User: The target is a DUF5067 domain-containing protein.

Target sequence: MTFKSKDGTYILEHASADFGYDKVKEVSDYQSNWTKEDYDKLTVGTQADLLKGTRLSDVVSNHSEASFSTHELTQTDEGDLTQKVSLSFYDYSPGSGKLKTVHLTFDYDKRENEYFLTDKSDE

Starting minibinder: MEVLKDFLKQEGFKSAHMEFSFSNGKTLIIDIEQISDTEYEVIFEIGDKREVKIVPISKFQKEIAFYAYEFLEKNLN

The two are predicted to dock like this:
């Protein structure tokens, strides 16, 4: 990744973006439909076997209500590219059987052109 | 600037914070805040240099990418 200017070429070594879809000051705007049952069905992959992880596309098809997302890209000097997406789901007043928070991190697999779950946590 | 354009494919956000770290040790920061139904306020920073732009949400992807390029051209060196 580079930026070319009249004064030279600059290498982009790291980039990240954090998106907020709701403002924190409005509690009713933070609603999630995560249950403990749905959360327990999520499978976490590893770097050695990402394909065991739940696909991002499968998660967002049922849970499009993330409060925040983070997109991260890191490039090494050898040109190795790492891409991650994290989603945070909040429900400030959850009903019975619902989770207050869910945090999910996904790693990109180039061969599948898909993100796979590598970390999950709840409250 | 391909990475910025990729990040800007996200739509419907109320706020965003972006960081771009370059090999010369400088970091571009872009802060975006929705300030009305139709406008984002966008703050560009690198070191002690700072610029503020108000952009229409309907054109935010193009305008932010353009302003980011101009800001970097002036200040990254």
């Amino acid at each position: 990744m580079t930026f070319k200017s009249k004064d030279g070429t600059y290498i982009l070594e790291h980039a990240s973006a954090d998106f907020g879809y709701d403002k924190v000051k409005e509690v009713s705007d933070y609603q999630s439909n995560w249950t403990k049952e749905d959360y327990d069905k999520l499978t976490v992959g590893t770097q050695a076997d990402l394909l065991k992880g739940t696909r991002l596309s499968d998660v967002v098809s049922n849970h499009s209500e993330a409060s925040f997302s983070t997109h991260e890209l890191t490039q090494t000097d050898e040109g190795d590219l790492t891409q991650k997406v994290s989603l945070s789901f909040y429900d400030y007043s959850p009903g019975s059987g619902k989770l207050k928070t869910v945090h999910l991190t996904f790693d990109y697999d180039k061969r599948e052109n898909e993100y796979f779950l590598t970390d999950k946590s709840d409250e | 600037m391909e990475v910025l354009k990729d990040f800007l494919k996200q739509e419907g956000f109320k706020s965003a914070h972006m960081e771009f770290s370059f090999s010369n040790g400088k970091t571009l920061i872009i802060d975006i805040e929705q300030i009305s139904d139709t406008e984002y306020e966008v703050i560009f920073e690198i070191g002690d240099k700072r610029e503020v732009k108000i952009v229409p949400i309907s054109k935010f992807q193009k305008e932010i990418a353009f302003y980011a390029y101009e800001f970097l051209e002036k200040n990254l060196n």

Every structure and binding outcome here is computed rather than measured.

Binder M18 touches target A17 and F19, and binder N77 hydrogen-bonds to target D7. After M18E and N77Q, is binding more or less avid?

Expert: Less avid, by prediction. Q77 keeps the hydrogen bond, but E18 loses target F19. A carboxylate probably suits that nonpolar patch poorly, though either edit could contribute.

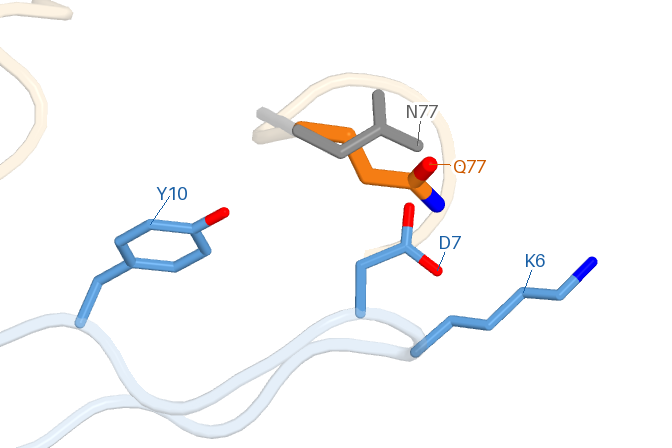
N77Q near target K6, D7 and Y10, with the old side chain gray, the new one orange and target residues blue. In every panel, a dashed line is a polar contact in that particular model; a bond that most other predictions lack is treated as absent in the text.

User: Binder E11 grazes target Y21, and binder F22 rests against target Y10 and L12. Are E11R and F22S likely to strengthen binding?

Expert: No, they are predicted to weaken it. The pose shifts, R11 finds no lasting contact, and S22 loses target L12. Serine may be too small and polar to replace the ring.

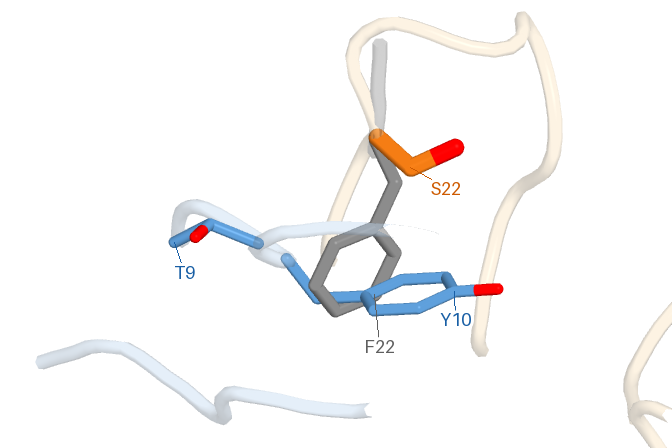
F22S near target T9 and Y10, with the old binder superimposed on the new pose.

User: Binder S23 meets target I11 and E13, and binder E73 meets target S5 and K6. Report the expected outcome of S23N with E73F.

Expert: Likely improved, making this variant the running best. N23 preserves serine's contacts, while F73 lies against target S5 and K6, with a backbone hydrogen bond to the latter. That packing may help, but the edits are not separated.

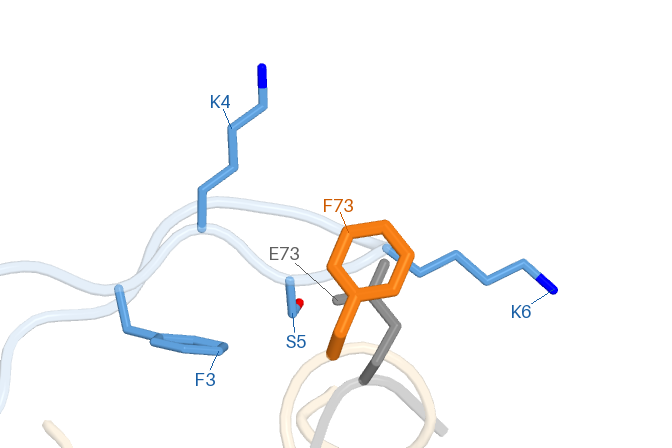
E73F beside target F3, K4, S5 and K6.

User: Binder F7 covers target A15, S16, A17 and H71, and binder E19 pairs backbones with target S16. True or false: F7L with E19R would outperform the running best.

Expert: False, it is predicted to underperform. R19 keeps the pairing, but L7 reaches only target H71 and L73, suggesting that leucine cannot span the gap to the strand around target A15.

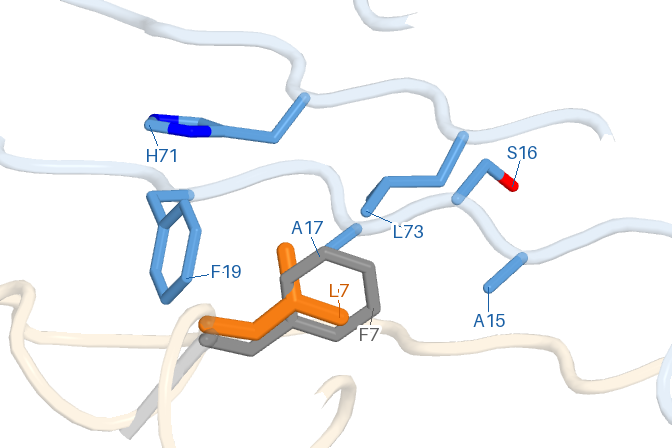
F7L among target A15, S16, A17, H71 and L73.

User: Binder E11 brushes target Y21, and binder F22 contacts target Y10 and L12. Can I order E11Q with F22T without losing binding?

Expert: No, predicted binding drops sharply. Q11 remains peripheral, while T22 touches target Y10 and I11 but misses L12. Like serine, threonine probably offers too little nonpolar surface.

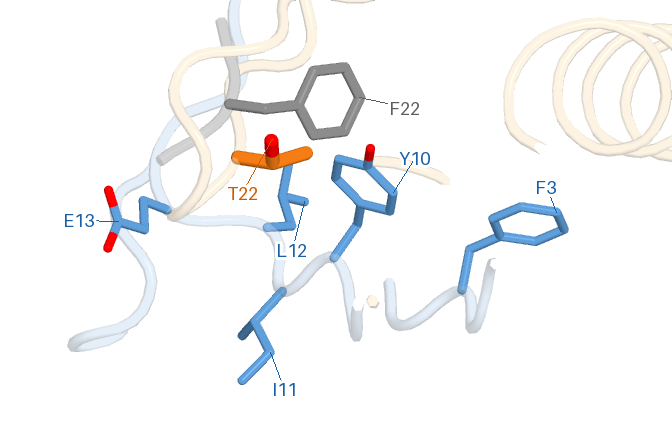
F22T near target Y10, I11 and L12.

User: Binder K14 pairs backbones with target G20, and binder L72 touches target F3. Do K14Y and L72F make a better or worse binder?

Expert: A better one, by prediction, and the new running best. Y14 keeps the pairing and lies along target Y21, D22 and K23, while F72 moves to target Y10. Either ring may help by burying more surface.

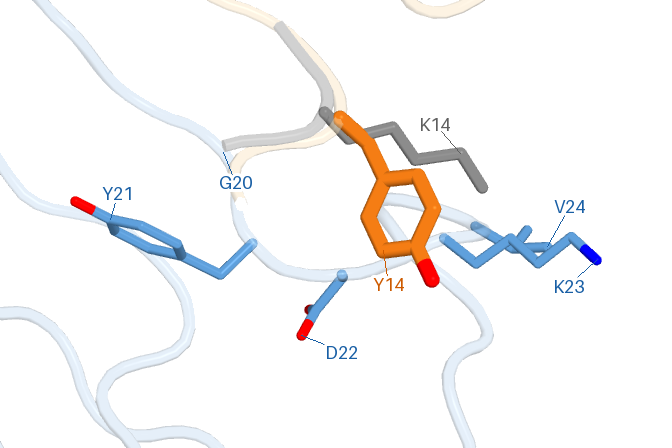
K14Y beside target G20 through V24.

User: Binder M1 has no stable contact, and binder Y14 lines target G20 through K23. After M1Q and Y14L, is binding more or less avid?

Expert: Far less avid, the predictions suggest. Q1 only skims the target's N-terminus, and L14 retains tyrosine's partners, so the contacts do not explain the drop.

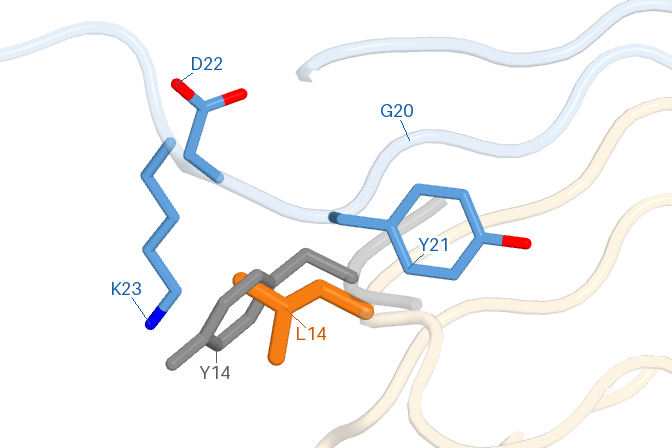
Y14L beside target G20, Y21, D22 and K23.

User: Binder Y14 lines that same stretch, and binder M18 touches target A17 and F19. Are Y14N and M18E likely to strengthen binding?

Expert: No, expect much weaker binding. No reliable bound arrangement emerges, leaving the new contacts unknown. Replacing two packing residues with polar ones may strip away too much hydrophobic surface.

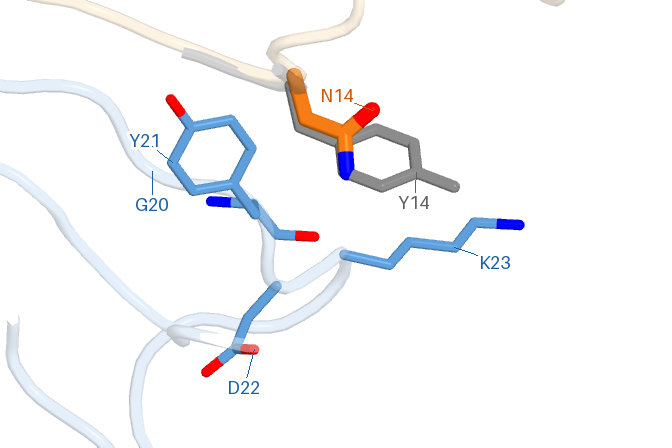
Y14N near target G20 through K23, with the variant superimposed on the earlier pose.

User: Binder S21 pairs backbones with target E13 and H14, and binder Y14 still covers target Y21 through K23. Report the expected outcome of Y14E with S21T.

Expert: Likely severely impaired. T21 keeps the pairing. E14 hydrogen-bonds to the backbone of target K23 but leaves target Y21 and D22. That bond may not compensate for the lost ring, though threonine could also be costly.

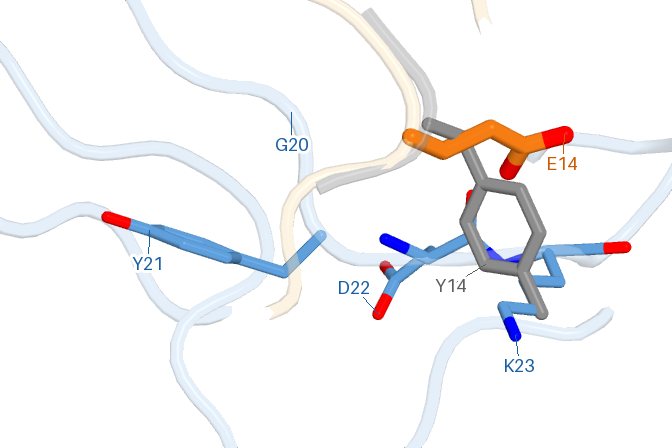
Y14E beside target G20, Y21, D22 and K23.

User: Binder F20 sits on target L12 and A15, while binder F73 now lacks a persistent contact. True or false: F20E with F73M would outperform the running best.

Expert: False, it is predicted to fall far short, and the binder cannot be placed with confidence. Putting a charge against nonpolar target L12 and A15 is the likelier cause.

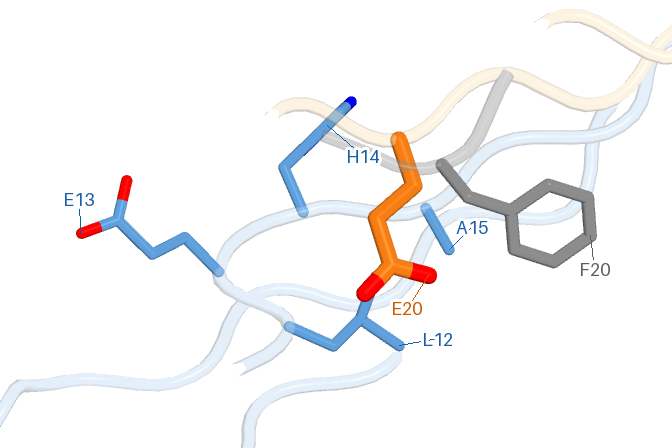
F20E near target L12 through A15, with the variant superimposed on the earlier pose.

User: Binder A16 touches target F19, and binder F20 touches target L12 and A15. Can I order A16K with F20V without losing binding?

Expert: No, modelled binding falls steeply. Both positions keep their partners, but binder Q10 loses its hydrogen bond to target Y21, and binder M18 and F22 lose target F19 and Y10, respectively. Crowding by lysine or underfilling by valine could loosen these neighbours.

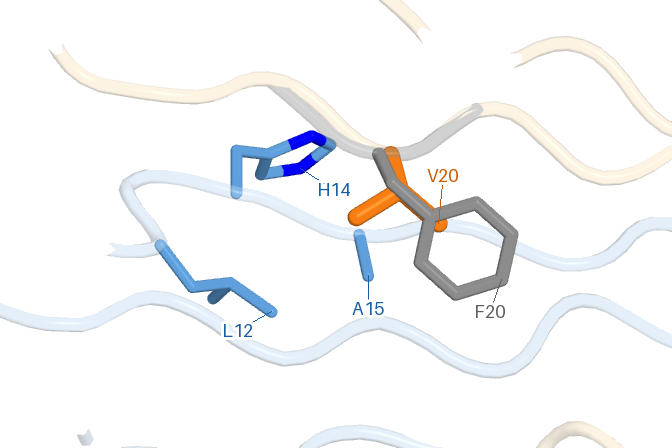
F20V against target L12, H14 and A15.

User: Binder F7 covers target A15 through A17 and H71, and binder N23 meets target I11 and E13. Do F7Y and N23Q make a better or worse binder?

Expert: A better one is predicted, and it becomes the running best. Y7 retains the ring's contacts and adds a hydrogen bond to the backbone of target A15. Q23 keeps its partners but loses the side-chain bond to target I11. The new hydroxyl plausibly helps, although neither edit is isolated.

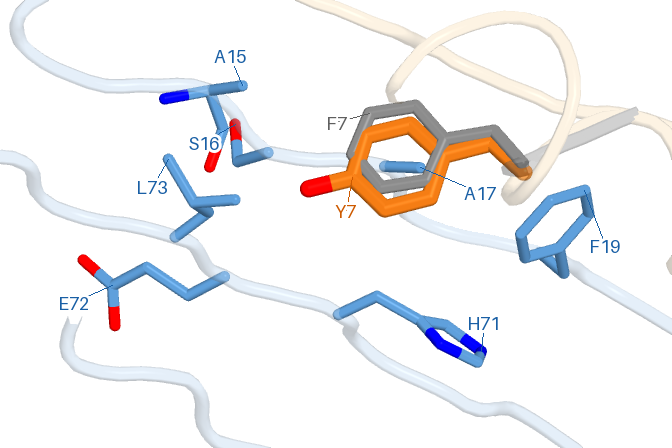
F7Y among target A15, S16, A17 and H71.

User: Binder S21 pairs with target E13 and H14, and binder Q23 with target I11. After S21D and Q23N, is binding more or less avid?

Expert: Much less avid, as modelled. D21 hydrogen-bonds to target H14 and N23 regains the side-chain bond to target I11, but the pose moves and binder Y7 loses target A15. Since N23 appears in earlier running bests, aspartate is the stronger suspect.

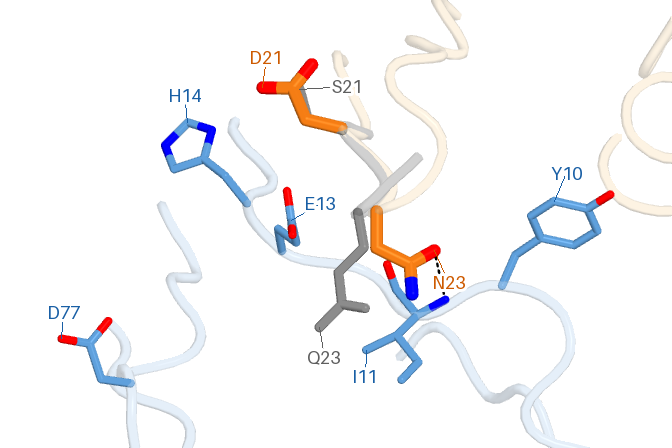
Q23N and S21D near target Y10, I11, E13 and H14.

User: Binder D31 has no consistent target contact, and binder S21 pairs as before. Is S21D with D31N likely to strengthen binding?

Expert: No, predicted binding is far weaker, with no trustworthy pose to inspect. The recurrence suggests that aspartate disturbs this paired strand, though S21D never appears alone.

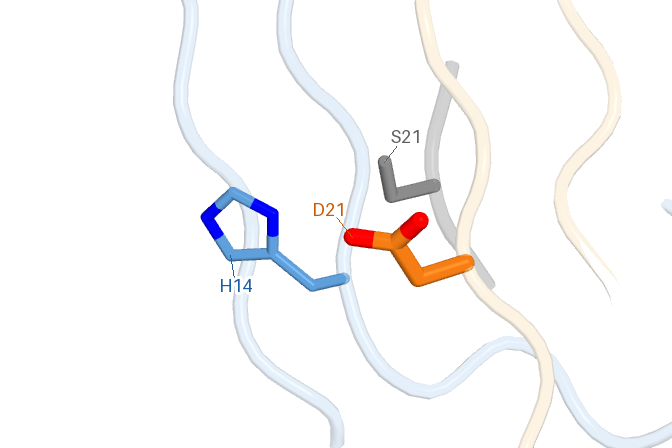
S21D beside target H14.

User: Binder Q10 touches target F19 and H71 and hydrogen-bonds to target Y21, while binder Q23 meets target I11 and E13. Report the expected outcome of Q10N with Q23S.

Expert: Likely impaired relative to the running best. S23 keeps its partners and adds a side-chain bond to target I11, but N10 retains only target F19. The shorter amide probably lacks the reach.

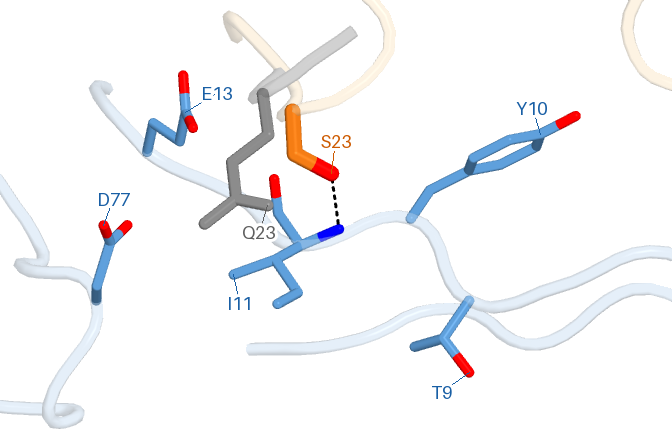
Q23S near target Y10, I11 and E13.

User: Binder F22 contacts target Y10, I11 and L12, and binder Q23 contacts target I11 and E13. True or false: F22L with Q23N would outperform the running best.

Expert: False, it is expected to do far worse. L22 trades target Y10 and I11 for F3, N23 picks up target Y10, and the binder shifts, pulling its Y7 off target A15. Hydrophobicity alone may be insufficient at position 22, although the other Q23N variant shifts similarly.

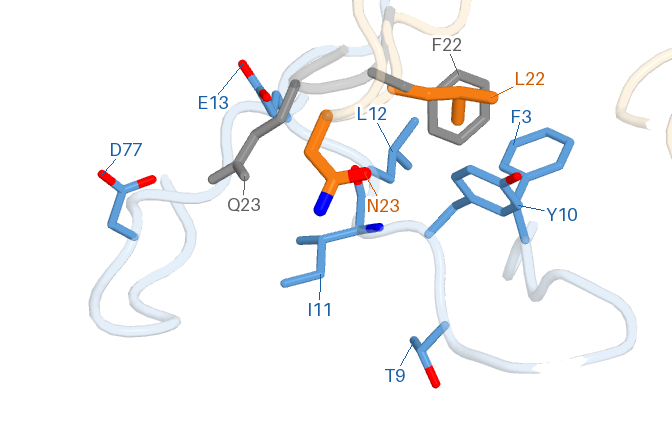
F22L and Q23N near target F3, Y10, I11, L12 and E13.

User: Which design is best overall?

Expert: The variant carrying F7Y, K14Y, S23Q, L72F and E73F relative to the start. It has a confidently modelled interface and is predicted to bind far better.

Final sequence: MEVLKDYLKQEGFYSAHMEFSFQNGKTLIIDIEQISDTEYEVIFEIGDKREVKIVPISKFQKEIAFYAYEFFFKNLN

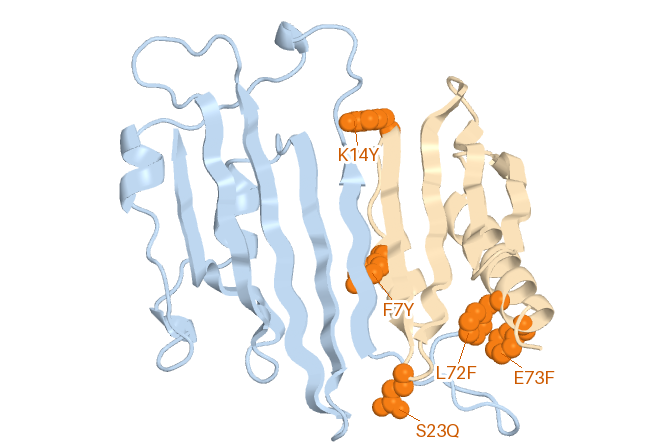
The final complex, with the target pale blue, the binder pale orange and side chains that differ from the start as orange spheres.

User: What does this target want from a binder?

Expert: The predictions favor a binder strand whose backbone pairs along target I11 through G20, supported by aromatic side chains. These are binder Y14 along target Y21 through K23, binder F20 on target L12 and A15, and binder F22 across target Y10 through L12. Nonpolar binder A16 and M18 cover target F19.

Outside the strand, they favor binder Y7 and Q10, which both pack and reach hydrogen-bond partners, target A15 and Y21 respectively. Binder F72 and F73 accompany gains, with uncertain individual roles, and position 23 keeps its backbone pairing as serine, asparagine or glutamine.

The predictions disfavor losing the rings at binder positions 7, 14, 20 and 22, shortening Q10, or placing charges at 16, 18, 20 and 21. Because the edits come in pairs, each preference remains an inference.